# Designing a minibinder for a nucleotide excision repair endonuclease

The target is a nucleotide excision repair endonuclease from Oceanospirillales, possibly just one domain of it.

Target sequence: MESLEAIKREIESYHQNYRHSDLNPPNVSDIYNLFPKGELGGGENSWPSTWPNNGLPGVYFIFDEDLVLLYVGKAKNLGSRLSSYFKYASDRTCRVKDTSWRVKPHFLLTASVDRFFEAPSLEEYLIEKLQPSHNSIGVRG

Starting binder sequence: MSDKLERIHAKSIISYFSPELEKGSPERLLYKFLYYYSKYVKPLKEEEVEKIFKELLEEWEKKYS

Co-folded model of the target and the binder:
């Protein structure tokens, strides 16, 4: 879980160095599984349960099945943004809508901020520090 | 890093409140900028305020004219 630990560490560092000390730290969610094994499907933090930080502004992190970070993005509404990537298939499993992924998404997590205008600076910091493989040349943008 | 992130943050706040500029005046946008920047990032010095306000006016003039 080196990627998850790195994300938590860098969000804390961002908060300590670039955010006013009176604010609560960004709320980092638990990992969310897009493709749970059938018997465990529908559990907390698994497809098709509610998106973490649903309805809130912030940043999101997309991972492959080995928890390698693929992409960092931002949204005014994290739930709406995630729903634009991940849809129901006819059998109610998760279908990845965007075909530009070089490696299949499997996990995600989110971090909420208080106001959307905080997200661009946080996103830029995280992309620079974490170097997600799909962000380097705007593959997802 | 710090300089870059501060500029991104300032532009993000200005962009976020730009609909208020369309409904009001540049002074209202500046007030919102100063309030929210100081609340989320850090207080601004007088020199920084003058610089940001000048830059905001230049962007507004290019867009408006």
């Amino acid at each position: 879980m080196e990627s998850l630990e790195a994300i938590k560490r860098e969000i804390e560092s961002y908060h300590q160095n670039y955010r006013h000390s009176d604010l609560n730290p960004p709320n980092v969610s638990d990992i969310y599984n897009l493709f749970p094994k059938g018997e465990l499907g529908g559990g907390e933090n698994s497809w098709p349960s509610t998106w973490p930080n649903n309805g809130l502004p912030g940043v999101y992190f997309i991972f492959d099945e080995d928890l390698v970070l693929l992409y960092v993005g931002k949204a005014k509404n994290l739930g709406s943004r995630l729903s634009s990537y991940f849809k129901y298939a006819s059998d109610r499993t998760c279908r990845v809508k965007d075909t530009s992924w070089r490696v299949k998404p499997h996990f995600l997590l989110t971090a909420s901020v208080d106001r959307f205008f905080e997200a661009p600076s946080l996103e830029e910091y995280l992309i620079e520090k974490l170097q997600p493989s799909h962000n380097s040349i705007g593959v997802r943008g | 890093m710090s300089d870059k992130l501060e500029r991104i943050h300032a532009k993000s706040i200005i962009s976020y409140f730009s609909p208020e500029l369309e409904k009001g005046s540049p002074e209202r946008l500046l007030y919102k900028f100063l309030y929210y920047y100081s609340k989320y990032v850090k207080p601004l010095k007088e020199e920084e305020v003058e610089k940001i306000f000048k830059e905001l006016l230049e962007e507004w003039e290019k867009k408006y004219s």

All structures here are predicted, and every change in binding is a computational model's judgment of them, not a measurement.

## 1. I13A

I13A is strongly disfavored by the calculation. In the starting binder, our first working design, I13 sits in helix 1 against the target's F117. The alanine variant cannot be placed reliably on the target. A lone methyl group probably leaves too much of the aromatic ring uncovered.

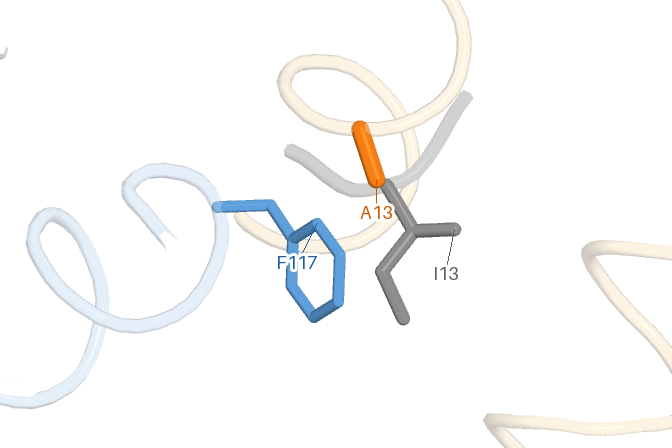
I13A beside target F117, overlaid on the earlier design's pose, with the old side chain gray, the new one orange and target residues blue. These views use one predicted model apiece and draw its polar contacts as dashes; the text goes by what most predictions agree on, which may be fewer bonds.

## 2. I13V

The calculation disfavors I13V. Valine keeps isoleucine's branching and lacks just one carbon, yet the binding pose is uncertain. The penalty is milder than for alanine, suggesting that nonpolar reach toward target F117 matters.

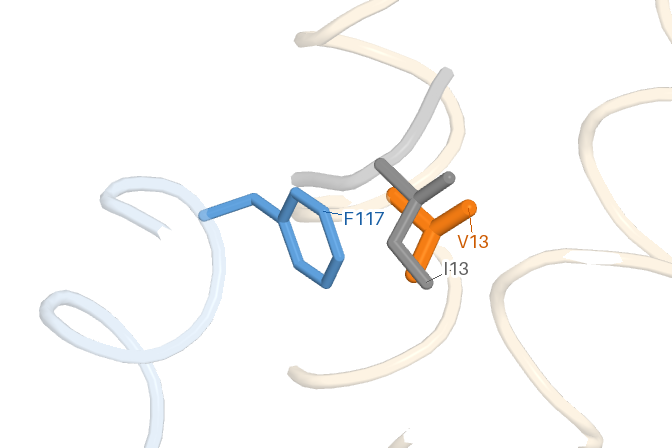
I13V with target F117.

## 3. S12N

S12N is heavily disfavored. The binder's S12, in helix 1, lies against target F117 and P120 and hydrogen-bonds to the F117 backbone. With asparagine, no dependable pose emerges. Its amide can also form hydrogen bonds, but may be too bulky for so close an approach.

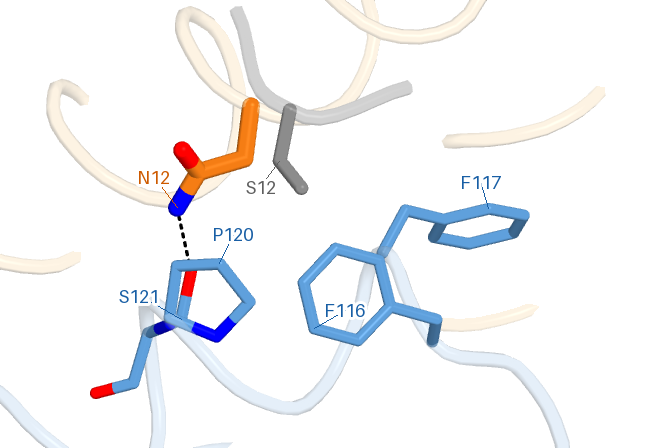
S12N among target F116, F117, P120 and S121.

## 4. L5G+S38T

Together, L5G+S38T are disfavored. Binder L5, in helix 1, nestles against target Y18, E124 and Y125, while S38, in helix 2, only grazes target H20. The variant's placement is unresolved. Glycine removes a packing side chain and tends to loosen helices, making it the likelier cause, but the two changes cannot be separated.

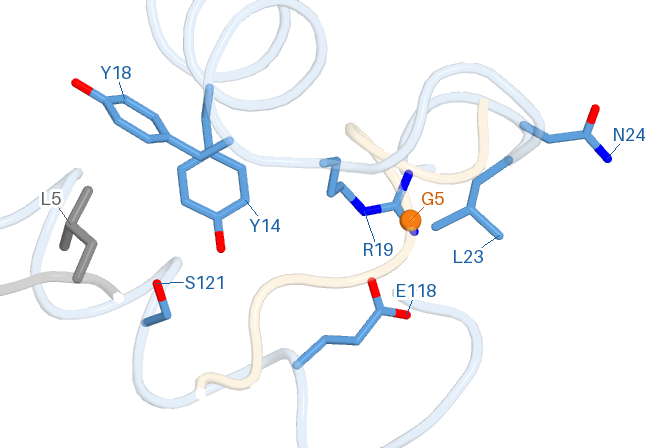
L5G overlaid on the earlier design's pose, with nearby target residues including Y14, Y18 and S121.

## 5. I8M

The calculation goes against I8M. From helix 1, binder I8 contacts target P120, S121 and E124. Methionine is also nonpolar, but it yields no trustworthy pose. A compact, branched side chain may fit this stretch of target helix better than a long, flexible one.

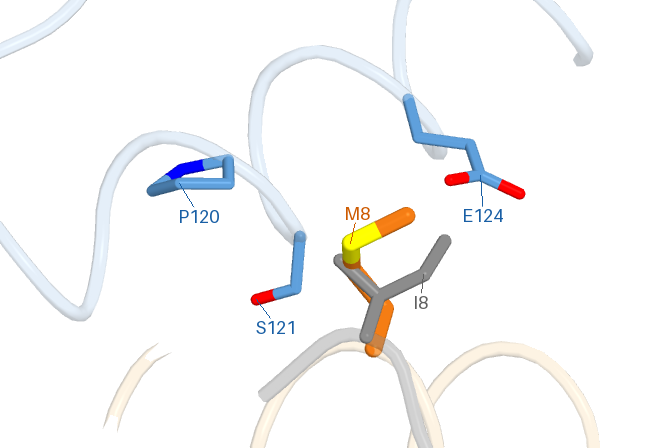
I8M facing target P120, S121 and E124.

## 6. S12Q+Y40E

S12Q+Y40E is strongly disfavored. Binder Y40, in helix 2, rests against target L23, D114, R115, F117 and E118, and its backbone hydrogen-bonds to that of target H20. The model cannot settle this variant on the target. Glutamate replaces a broad ring with negative charge near the target's D114 and E118, while glutamine may crowd binder position 12. Either could explain the result.

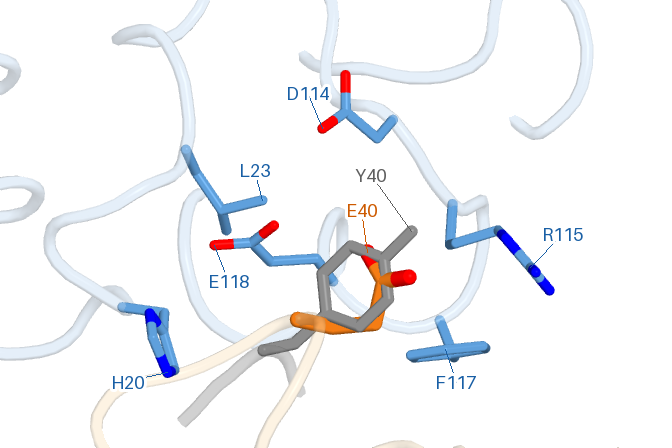
Y40E among target H20, L23, D114, R115, F117 and E118.

## 7. I13M+K39F

The calculation disfavors I13M+K39F. Binder I13 packs against target F117, whereas K39, in helix 2, only brushes target H20 and L23. The new pose is too uncertain to interpret. Methionine may lack the shape that suits F117, although the added phenylalanine could also be responsible.

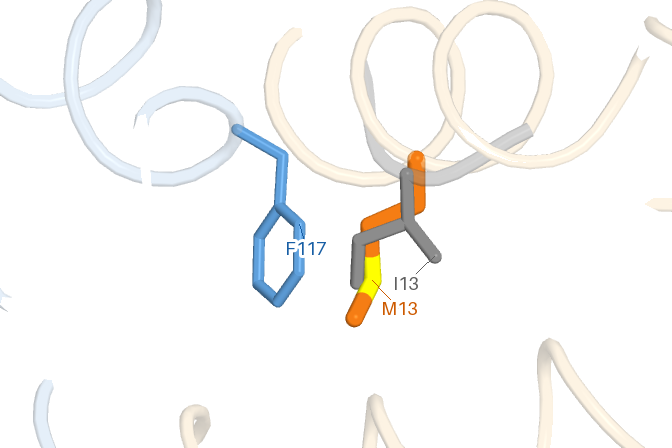
I13M with target F117.

## 8. H9Q

H9Q is favored by the calculation. The binder's H9, in helix 1, leans on target S121. Glutamine instead hydrogen-bonds to target Y14 and to the backbone of target Y18, and binder L5 picks up contact with S121. A flexible amide that both donates and accepts hydrogen bonds plausibly reaches partners the histidine ring misses. This variant becomes the working design.

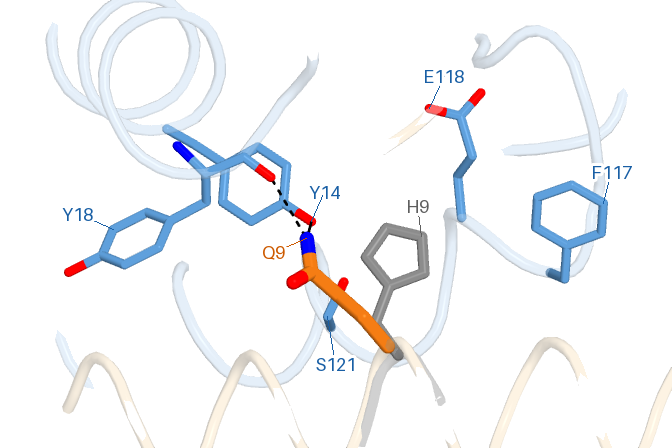
H9Q with target Y14, Y18, F117, E118 and S121.

## 9. L5E+P19V

L5E+P19V is sharply disfavored, and its position on the target is unclear. Binder L5 now touches target Y18, S121, E124 and Y125, while P19, in binder helix 1, has no lasting target contact. A carboxylate between the tyrosines and beside E124 looks costly, though replacing proline could also alter the binder's shape.

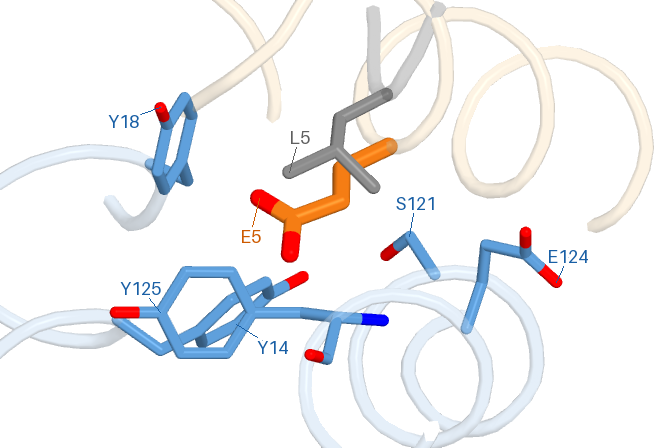
L5E overlaid on the earlier design's pose, near target Y14, Y18, S121, E124 and Y125.

## 10. I8F

The calculation strongly disfavors I8F. Phenylalanine reaches the same target residues as isoleucine: P120, S121 and E124. Its neighbors shift, however: binder K4 and L5 both lose their packing against E124, while L5 gains contact with target Y14. The large ring probably displaces the start of helix 1. As with methionine, nonpolar character alone seems insufficient here.

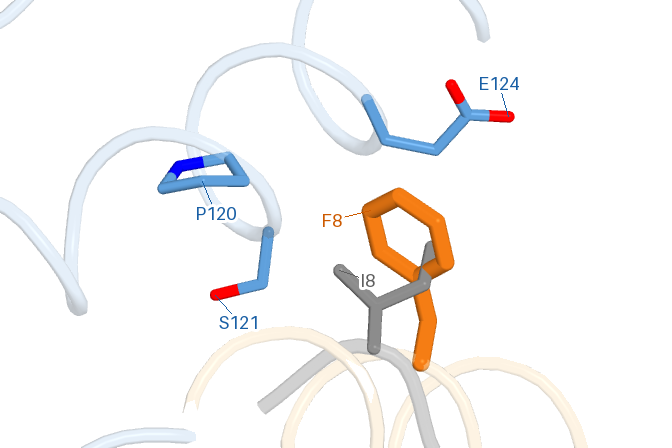
I8F against target P120, S121 and E124.

## 11. Y16E

Y16E is neither favored nor disfavored. Binder Y16, in helix 1, lies against target F117. Glutamate keeps that contact and adds a salt bridge to target R115. The charge pair may merely offset the loss of the ring and the cost of shedding water. The working design retains tyrosine.

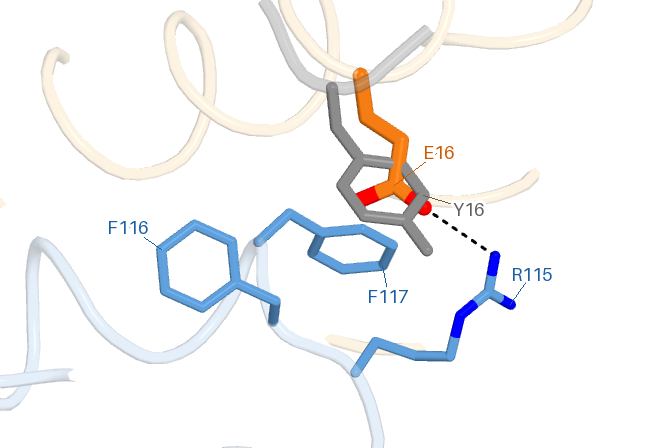
Y16E beside target R115, F116 and F117.

## 12. S12N

S12N, now made alongside Q9, is again strongly disfavored. In the working design, S12 packs against target F117 and P120, and asparagine keeps only P120. Binder Q9 loses its hydrogen bond to target Y14, and binder K4 and I8 lose packing against target E124 and P120, respectively. A new contact between binder P43 and target H20 does not compensate. Losses spread along helix 1 suggest that the larger side chain pushes it out of place.

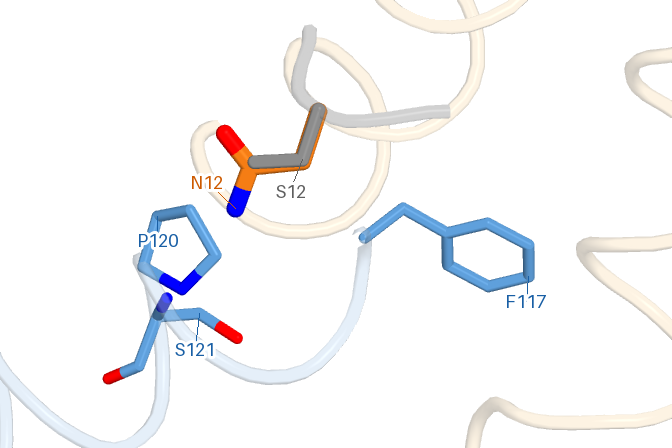
S12N with target F117, P120 and S121.

## 13. L5E

On its own, L5E is heavily disfavored. Leucine's contacts with target Y18, S121, E124 and Y125 give way to an ill-defined pose. Thus P19V is not needed for the large penalty in variant 9. Lost nonpolar packing and repulsion from E124 are the likely reasons.

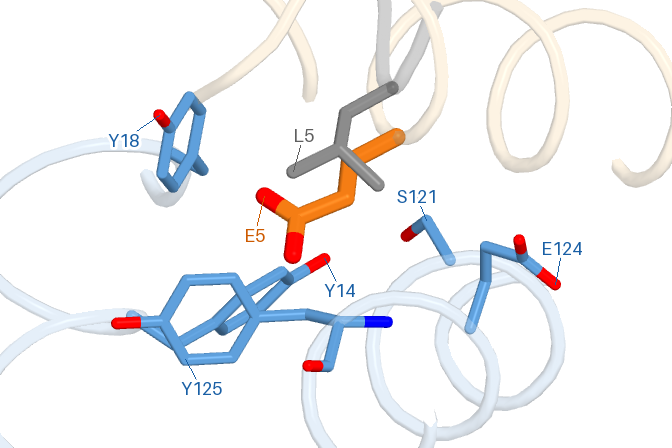
L5E overlaid on the earlier design's pose, among target Y14, Y18, S121, E124 and Y125.

## 14. L5I

The calculation favors L5I. Isoleucine keeps leucine's contacts with target Y18, E124 and Y125 but gives up S121. Nearby, binder D3 and E6 come to rest against Y18, with D3 also hydrogen-bonding to it, while binder M1 leaves target E128. Moving the branch point while staying nonpolar may seat the binder's N-terminal end more snugly around Y18. I5 joins Q9 in the working design.

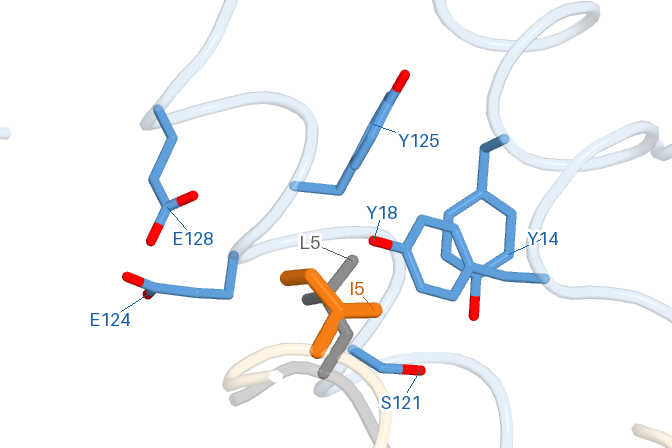
L5I with target Y14, Y18, S121, E124, Y125 and E128.

## 15. Q9M

Q9M is disfavored. Binder Q9 touches target Y18 and hydrogen-bonds to its backbone and to target Y14, whereas methionine simply lies against target S121. Elsewhere, binder F17 loses target F117, and binder V41 loses its backbone bond to target H20.

New hydrogen bonds, from binder Y16 to target R115 and from binder K42 to the backbone at target Q16 and Y18, do not make up the difference. Since methionine is similar in size to glutamine, the amide is probably what matters.

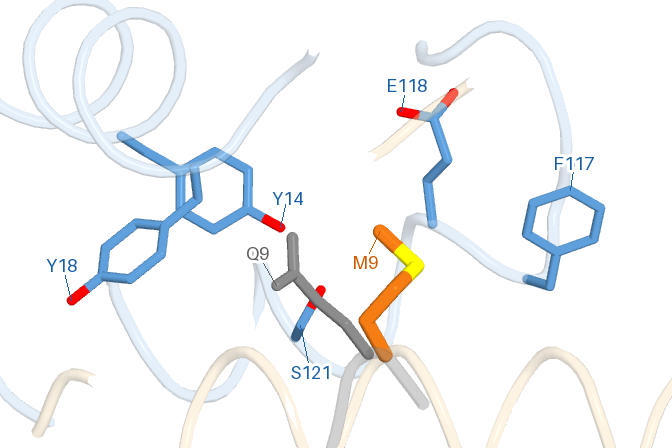
Q9M among target Y14, Y18, F117, E118 and S121.

## 16. L34K+E61K

L34K+E61K is favored by the calculation. Neither binder position, 34 in helix 2 or 61 in helix 3, touches the target consistently before or after, so contacts do not explain the gain. Added positive charge might complement the target's acidic surface, or the lysines might suit the binder's own fold. Neither change can be credited alone, and both enter the working design.

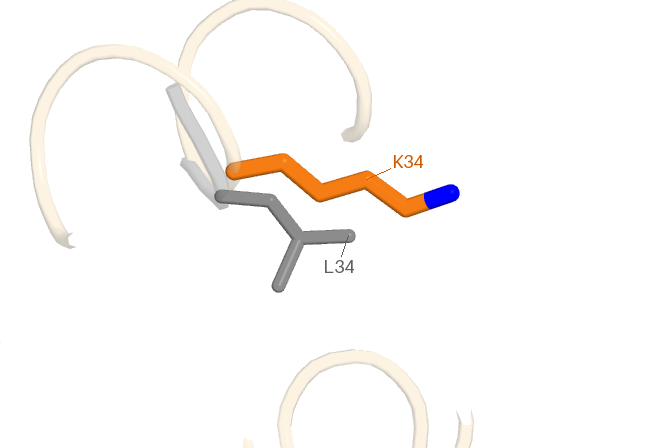
L34K, with no target residue close enough to be drawn.

## 17. S12G+S38N

The calculation disfavors S12G+S38N. Where serine packs against target F117 and P120, glycine only skims F117. Binder position 38 stays at the fringe of target H20. Binder Y16 and F17 lose contact with target F116 and F117, respectively, and binder V41 loses its backbone bond to H20.

Hydrogen bonds appear from binder Y16 and Y40 to target R115, and from binder K42 to the backbone of target Q16, but do not offset the losses. Glycine may underfill the site or weaken helix 1, though S38N could contribute. The working design is unchanged.

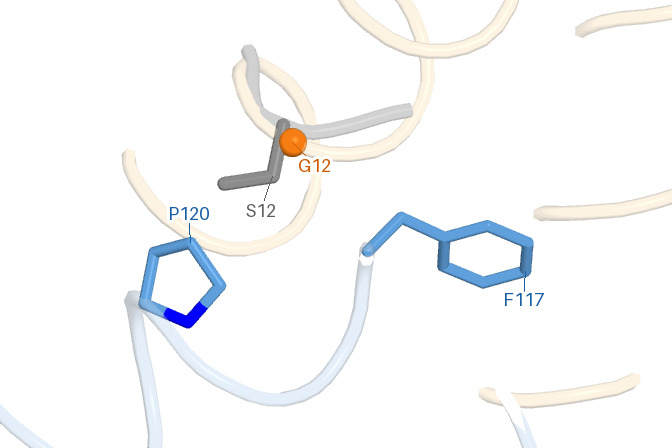
S12G beside target F117 and P120.

## The resulting design

The best design is variant 16, which carries L5I+H9Q+L34K+E61K. The calculation strongly favors it over the start, and its interface is predicted with confidence.

Final binder sequence: MSDKIERIQAKSIISYFSPELEKGSPERLLYKFKYYYSKYVKPLKEEEVEKIFKELLEEWKKKYS

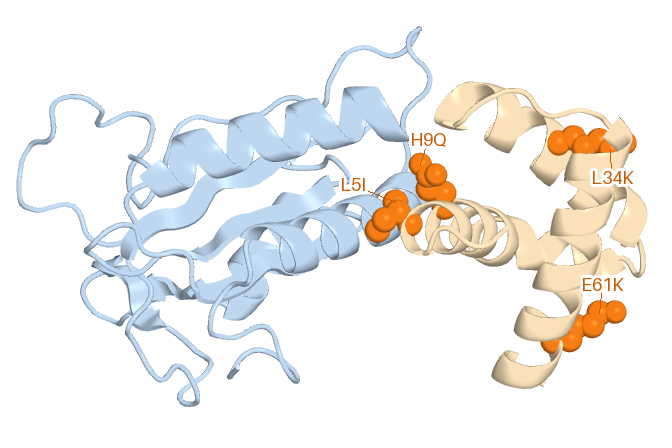
The final complex, with the target pale blue, the binder pale orange and side chains that differ from the start shown as orange spheres.

## What the predictions favor against this target

The modelled interface centers on target F117, surrounded by binder S12, I13, Y16, F17, Y36 and Y40. The predictions favor a small serine at position 12 and isoleucine at 13, while position 16 tolerates either tyrosine or glutamate. Y40 spans a broad patch, and its backbone and that of binder V41 bond to target H20. The need for aromatic rings at 17, 36 and 40 is not tested in isolation.

Along the target helix from P120 to E128, the predictions favor compact, branched nonpolar side chains, with isoleucine at binder positions 5 and 8. Binder K4 supplies salt bridges to target E124 and E128. At position 9, glutamine is preferred, probably for its hydrogen bonds to target Y14 and the Y18 backbone, while binder D3 and E6 also meet Y18. Away from the interface, lysines at 34 and 61 are favored as a pair.

For predicted binding, avoid negative charge at binder position 5, longer or bulkier side chains at 8 and 12, shorter ones at 13, and a nonpolar replacement for the amide at 9. A new salt bridge or hydrogen bond is no guarantee of a gain, particularly when the packing around it suffers.